A serine at the start of a helix, flanked by an aspartate and a patch of hydrophobic side chains, marked the binding site on the target, a putative acyl carrier protein from Bacillota. The binder was a nanobody (VHH). Nothing was measured, and all structures and effects on binding were computed predictions.

Target sequence: MENKEKVREIVEEIVEMEDFADDAKFIELFEFDSMLILELVSQLERTFNIVIPEEEYPNLQSLNDIYRVIDQQLSA

Starting nanobody: QVQLVESGGGLVQAGGSLRLSCAASGITIRYYDMGWYRQAPGKERELVAGIIVLLGATYYADSVKGRFTISRDNAKNTVYLQMNSLKPEDTAVYYCAATDLRRSGDYYWGQGTQVTVSS

Co-folded model of the target and the binder:
């Protein structure tokens, strides 16, 4: 729960939008581009003290996707 | 040194189709977010379609979904915009753009190609 709240806050601040569903695809909600992905990854890595491999970047398409990737990296 | 050259614009009747091309030099488009923007007189430039390289996906503005298709040919270093079912409101100057992800998101712009859709 706390980690999910942190993730949502990071995404909402970066995209300046709130109140979207956990399973909503970012590319359908806003202009989601590679620069936003780089900023998102930077903030997630810093906040959770993890490394997100580049092969995971295509998988960061919703809040649910991010929760899963964060959990995977924290368990590694 | 970086050049983006658009072509394929012109006058077309509503319901028609056009294919825009953007030939790039000085960059390898495979590593860039490539996009098509448009600007009608008196309006702000808007993103119409984009290739998001880090996501491996494409973006489309709601106003063109289902009608426009962005694609690329890496061997020719060229990006395309296939525009079908054209409407008068699609009339604009269309610009190709490349986002340099390694230089803090600097943009390279083409000079634009005019698309005019008549009723």
């Amino acid at each position: 729960m706390e980690n999910k709240e942190k993730v949502r806050e990071i995404v909402e601040e970066i995209v300046e939008m709130e109140d979207f569903a956990d399973d909503a695809k970012f590319i359908e909600l806003f202009e989601f581009d590679s620069m936003l992905i780089l900023e998102l990854v930077s903030q997630l890595e810093r906040t959770f003290n993890i490394v997100i491999p580049e092969e995971e970047y295509p998988n960061l398409q919703s809040l649910n996707d991010i929760y899963r990737v964060i959990d995977q990296q924290l368990s590694a | 040194q970086v050049q983006l050259v658009e072509s394929g614009g012109g006058l077309v009747q509503a319901g028609g189709s056009l294919r825009l091309s953007c030939a790039a030099s000085g960059i390898t488009i495979r590593y860039y977010d490539m996009g098509w923007y448009r600007q009608a007189p008196g309006k702000e430039r808007e993103l119409v379609a984009g290739i998001i390289v880090l996501l491996g996906a494409t973006y489309y503005a709601d106003s063109v979904k289902g009608r426009f298709t962005i694609s690329r040919d890496n061997a020719k270093n060229t990006v395309y915009l296939q525009m079908n079912s054209l409407k008068p409101e699609d009339t604009a100057v269309y610009y190709c753009a490349a986002t340099d992800l390694r230089r803090s998101g600097d943009y390279y712009w083409g000079q634009g190609t005019q698309v005019t859709v008549s009723s």

Residues are numbered sequentially along each chain, not by an antibody scheme. In the starting model, that serine, target Ser34, formed hydrogen bonds with binder Asp33 in CDR1 and with the backbone of Val53 and Leu54 in CDR2. Binder Ile52, Leu54 and Leu55 covered the adjoining surface, while Tyr59, framework Leu47 and CDR3 Leu101 extended the interface. Each mutant was compared with the parent sequence, the best design at that point.

Y59R in CDR2 with G105E in CDR3 was computed to be neutral and was not retained. Arginine stayed against target Glu31 but lost the tyrosine's contact with Ile27, while position 105 still only grazed target Met35. A positive charge near Glu31 may have offset the lost packing.

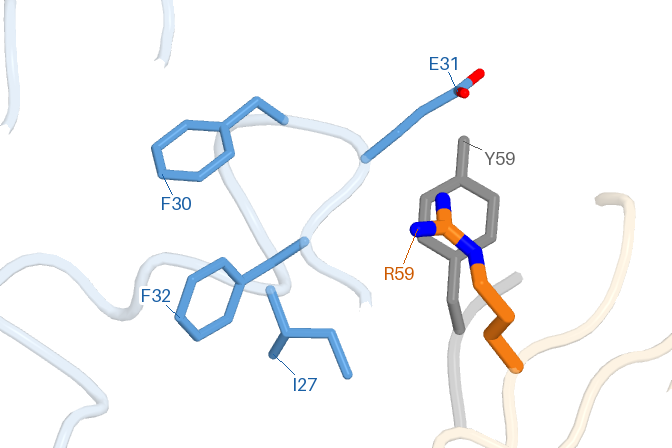
Y59R, with the old side chain in gray, the new one in orange, and target Ile27, Phe30, Glu31 and Phe32 in blue. The close-ups each come from a single predicted structure, whose polar contacts are dashed; the description keeps to bonds found in a majority of the models.

With I52V in CDR2 and S104G in CDR3, the modelled interface improved, and this mutant became the parent sequence. Valine kept contact with target Asp33 and Ser34 but gave up Ile27 and Phe32, and position 104 remained at the fringe of target Met35. These contacts did not explain the gain, and neither substitution was tested alone.

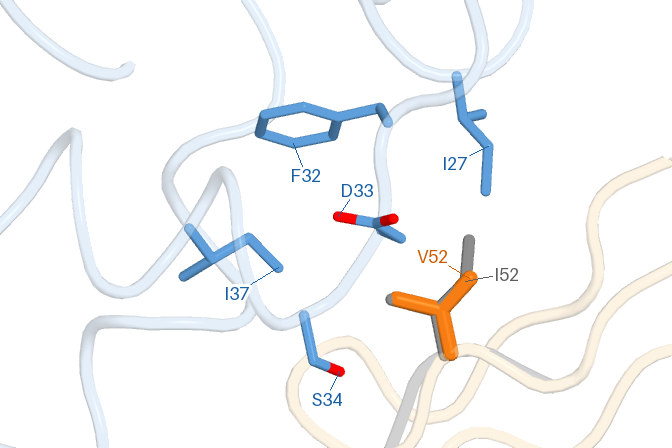
I52V beside target Ile27, Phe32, Asp33 and Ser34.

T28D in CDR1 was computed to be favorable and was carried forward. Neither threonine nor aspartate made a lasting contact with the target, so the interface offered no direct explanation.

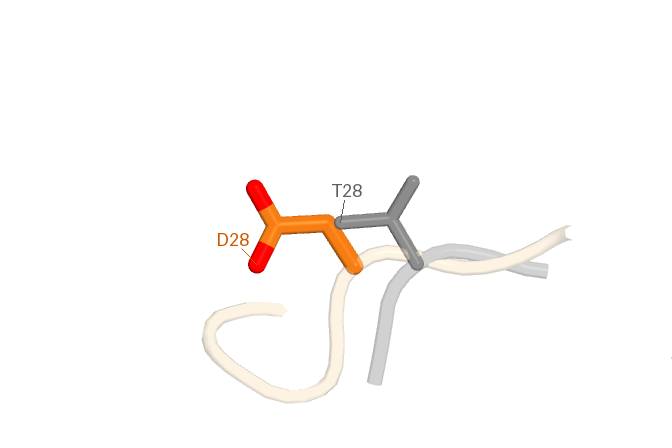
T28D, with no target residue near enough to be drawn.

The CDR3 substitution L101S was computed to be unfavorable. Leucine had rested on target Ser34 and Met35, which the small, polar serine hardly reached. Binder Arg102 gained a salt bridge to target Glu54, apparently too little to replace the packing lost here and in CDR2.

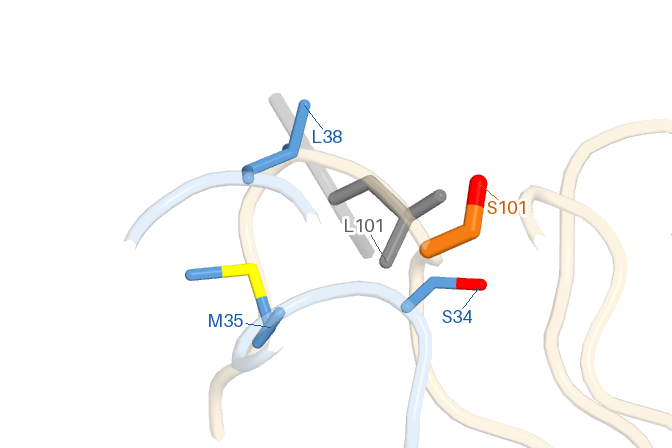
L101S near target Ser34, Met35 and Leu38.

The modelled interface deteriorated sharply with D33E and L55F. In the parent sequence, binder Asp33 hydrogen-bonded to target Ser34, and Leu55 lay among target Ile27, Phe32, Ile37, Pro58 and Gln61. The mutant could not be placed reliably. Either larger side chain may have disturbed a close fit.

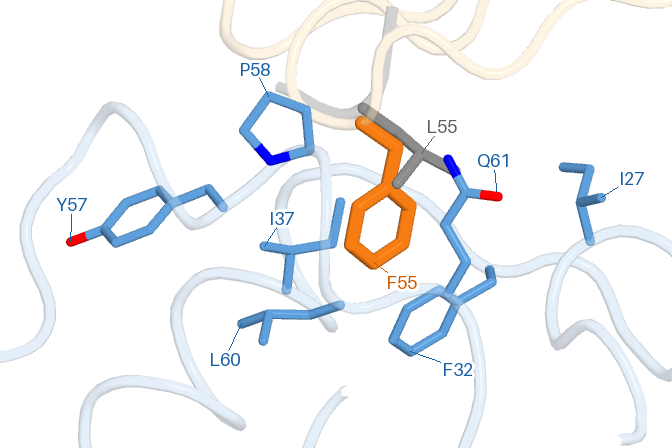
L55F among target Ile27, Phe32, Ile37, Pro58 and Gln61.

Together, G56E and T58L in CDR2 improved the modelled interface, and both entered the parent sequence. Glutamate lay against target Pro58, where glycine had made no stable contact, while position 58 only brushed target Ile27 before and after. Packing of the glutamate's methylene groups on the proline ring was a plausible contribution, though it was not isolated.

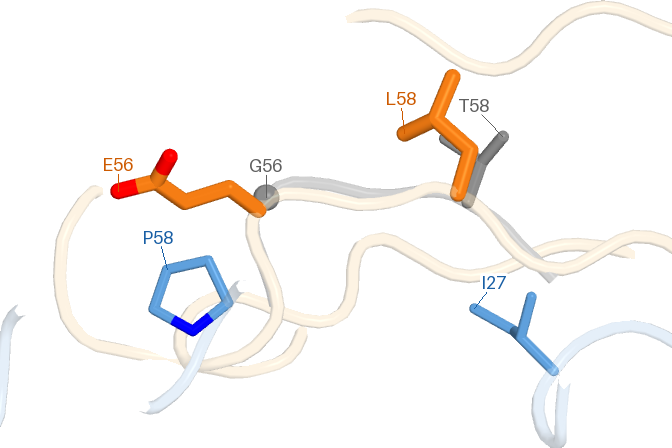
G56E and T58L with target Ile27 and Pro58.

L54M combined with Y59E was computed to be strongly unfavorable. Methionine preserved the backbone hydrogen bond to target Ser34 but lost the leucine's contacts with Leu38 and Tyr57. Binder Glu59 kept target Ile27 and no longer met Glu31. Poorer hydrophobic packing, repulsion between the glutamates, or both could have been responsible.

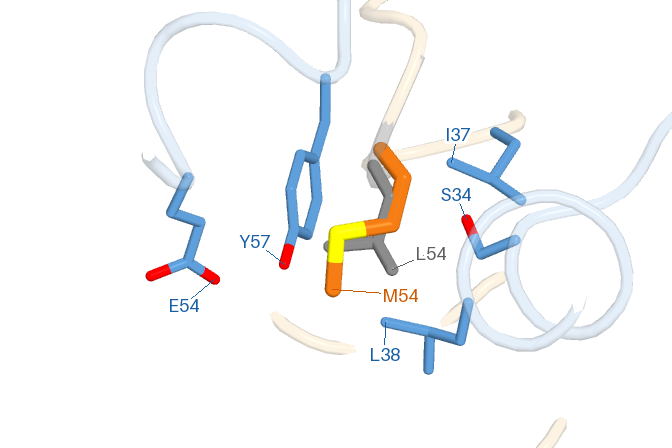
L54M facing target Ser34, Ile37, Leu38 and Tyr57.

L55Y alone caused a large deterioration of the modelled interface. Tyrosine gained a hydrogen bond to the backbone of target Leu60 but lost Pro58, and binder Asp33, Leu47 and Leu54 each lost some packing. The larger ring probably shifted the binder at a cost that the new bond could not repay.

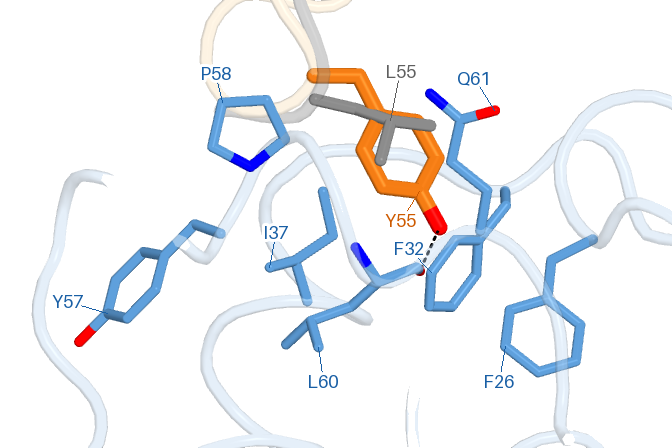
L55Y among target Phe32, Ile37, Pro58, Leu60 and Gln61.

The mutant carrying L54A and G104E was computed to be highly unfavorable, and its position on the target was uncertain. Alanine lacks the carbons with which leucine had reached target Ile37, Leu38 and Tyr57, a likely cause, although the added charge at binder position 104 could not be excluded.

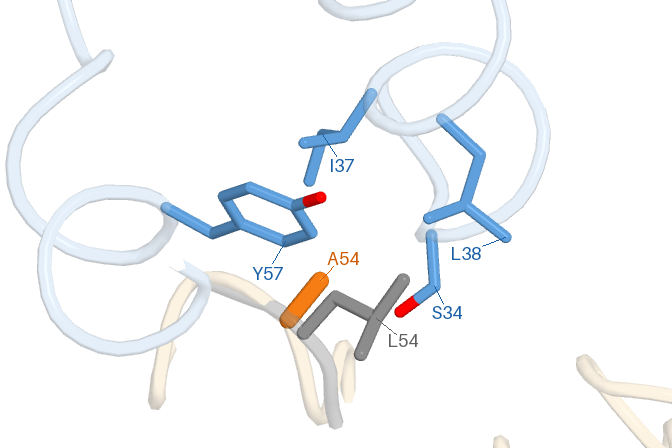
L54A opposite target Ser34, Ile37, Leu38 and Tyr57.

When L58T was paired with L101G, the modelled interface deteriorated markedly. Position 58 remained marginal to target Ile27, whereas Gly101 largely lost the packing against target Ser34 and Met35. This echoed L101S, though the reversion at 58 may have added to the loss.

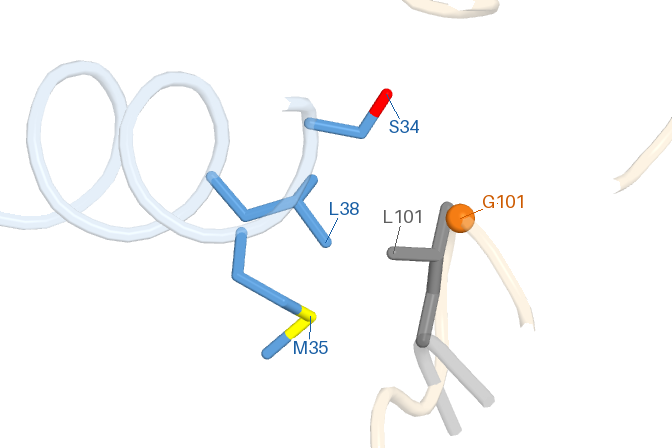
L101G near target Ser34, Met35 and Leu38.

D33N with G105A was computed to be very unfavorable, and no dependable binding geometry emerged. Asparagine would have relieved the like-charge pairing of binder Asp33 with target Asp33, but an amide accepts hydrogen bonds less strongly than a carboxylate. The bonds to target Ser34 may have mattered more than the repulsion, although the effect of Ala105 was not separated.

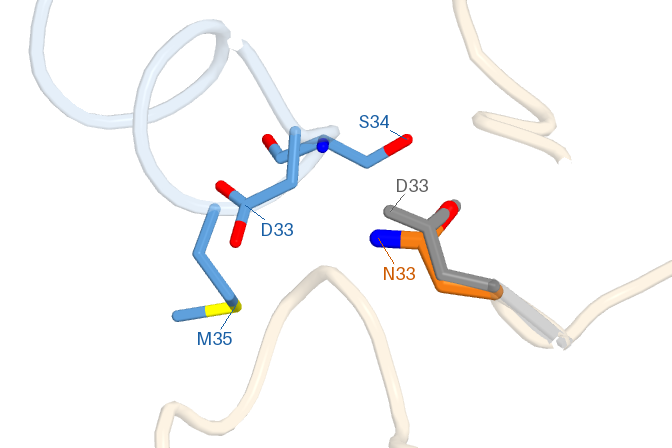
D33N laid onto the earlier design's pose, with target Asp33, Ser34 and Met35.

The modelled interface deteriorated with L55M. Methionine retained target Phe32, Ile37 and Gln61 but not Ile27 or Pro58. Taken with the aromatic substitutions, this suggested that the pocket favored the branched shape of leucine over hydrophobicity alone.

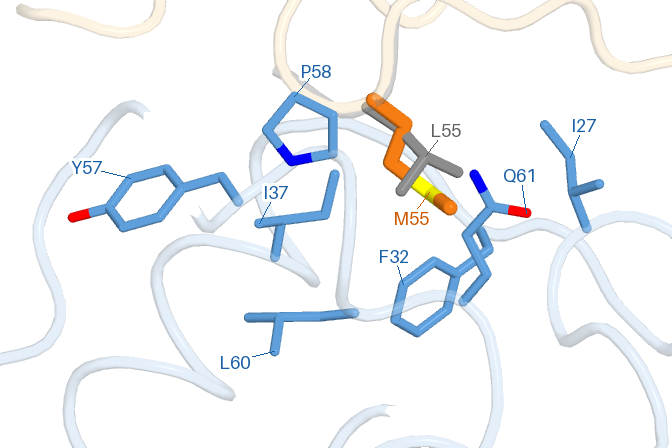
L55M among target Ile27, Phe32, Ile37, Pro58 and Gln61.

Combining V52Y and Y59R was computed to be strongly unfavorable. In the model of the current parent sequence, Val52 touched target Ile27, Asp33 and Ser34, of which tyrosine kept only Asp33. Arg59 traded packing for a hydrogen bond to the backbone of target Phe30, and binder Leu55 lost target Ile27 and Pro58. Since Y59R had been tolerated in another pairing, crowding at 52 seemed the likelier cause.

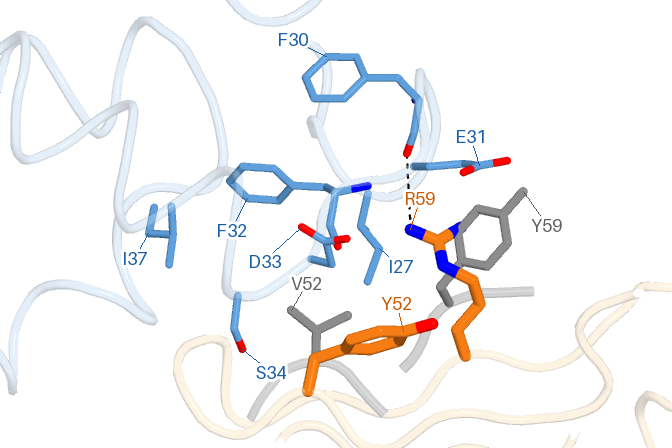
V52Y and Y59R with target Ile27, Phe30, Glu31, Asp33 and Ser34.

V52I with G105F led to a steep deterioration of the modelled interface. Isoleucine lost the valine's contact with target Ile27, while phenylalanine settled against target Met35, which glycine had only skimmed. The result was consistent with a preference for valine at 52, a penalty for bulk at 105, or both.

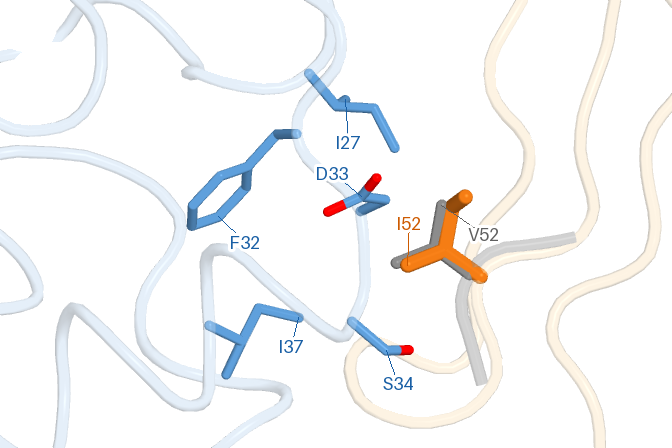
V52I beside target Ile27, Phe32, Asp33 and Ser34.

On its own, V52S was computed to be highly unfavorable, leaving the binder without a well-defined placement. Serine is smaller and more polar than valine and presumably could not fill the space against target Ile27, Asp33 and Ser34. Position 52 thus appeared to need a compact but nonpolar side chain.

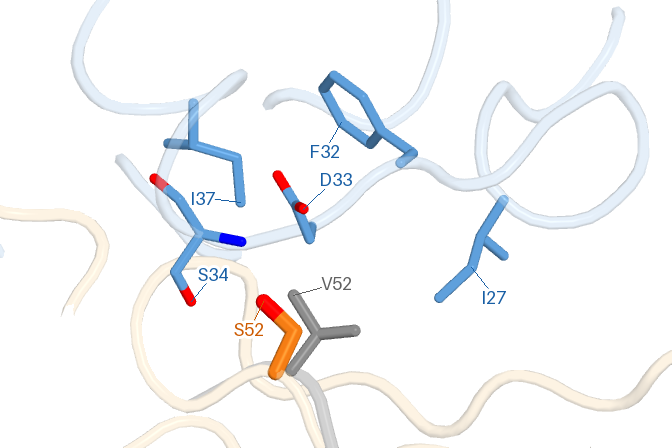
V52S laid onto the earlier design's pose, with target Ile27, Phe32, Asp33 and Ser34.

With E56G and L101R, the modelled interface deteriorated greatly. Glycine gave up target Pro58, and arginine exchanged packing on target Ser34 and Met35 for a salt bridge to Glu54. As with L101S, an ion pair with that glutamate did not appear to compensate for lost packing.

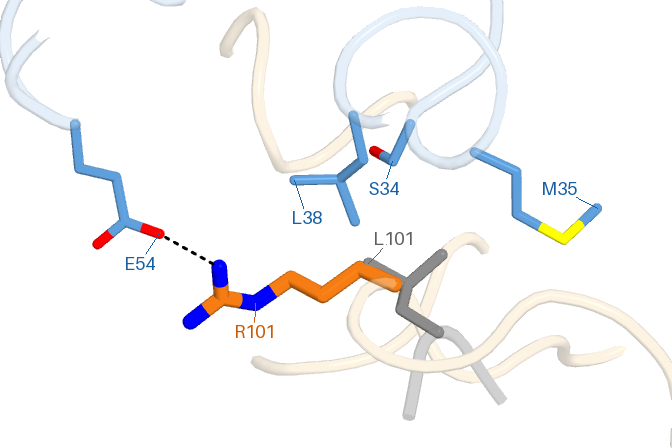
L101R near target Ser34, Met35, Leu38 and Glu54.

G105Y was computed to be unfavorable. Glycine had lightly touched target Met35, but tyrosine found no steady partner, and binder Thr99 came to lie against Met35. The ring may have altered the CDR3 conformation without adding useful surface.

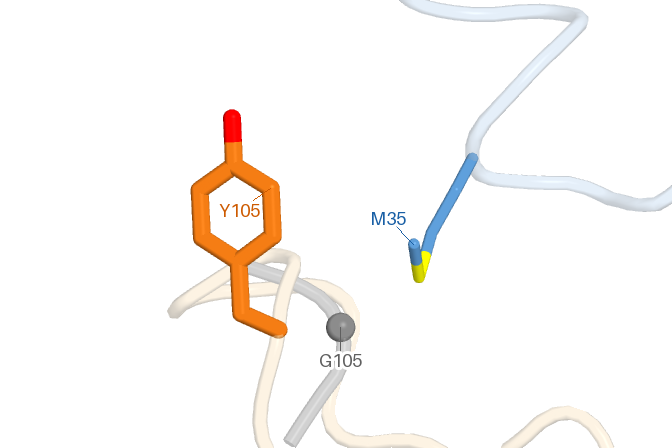
G105Y with target Met35.

The best design carried T28D, I52V, G56E, T58L and S104G. It was computed to be far more favorable than the starting nanobody, and its interface was predicted with confidence.

Final nanobody: QVQLVESGGGLVQAGGSLRLSCAASGIDIRYYDMGWYRQAPGKERELVAGIVVLLEALYYADSVKGRFTISRDNAKNTVYLQMNSLKPEDTAVYYCAATDLRRGGDYYWGQGTQVTVSS

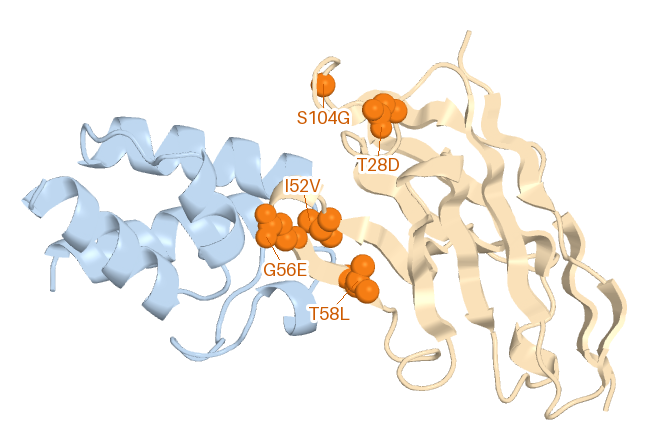
The final complex, with the target in pale blue, the binder in pale orange, and side chains that differ from the start as orange spheres.

Overall, the predictions favored a binder that held target Ser34 through the Asp33 carboxylate and the backbone of residues 53 and 54, and surrounded these bonds with aliphatic packing. Leucine was preferred at 54, against target Ile37, Leu38 and Tyr57; at 55, in the pocket lined by Ile27, Phe32, Ile37 and Pro58; and at 101, over Ser34 and Met35. Valine suited position 52, and at the rim binder Glu56 met target Pro58 while Tyr59 met Ile27 and Glu31. Binder Asp28 helped without steady contact. The evidence for positions 33, 54, 56 and 59, as for Leu58 and Gly104, came only from paired substitutions. The models argued against aromatic rings at 52, 55 or 105, small polar residues at 52 or 101, and trading close packing for a new hydrogen bond or salt bridge.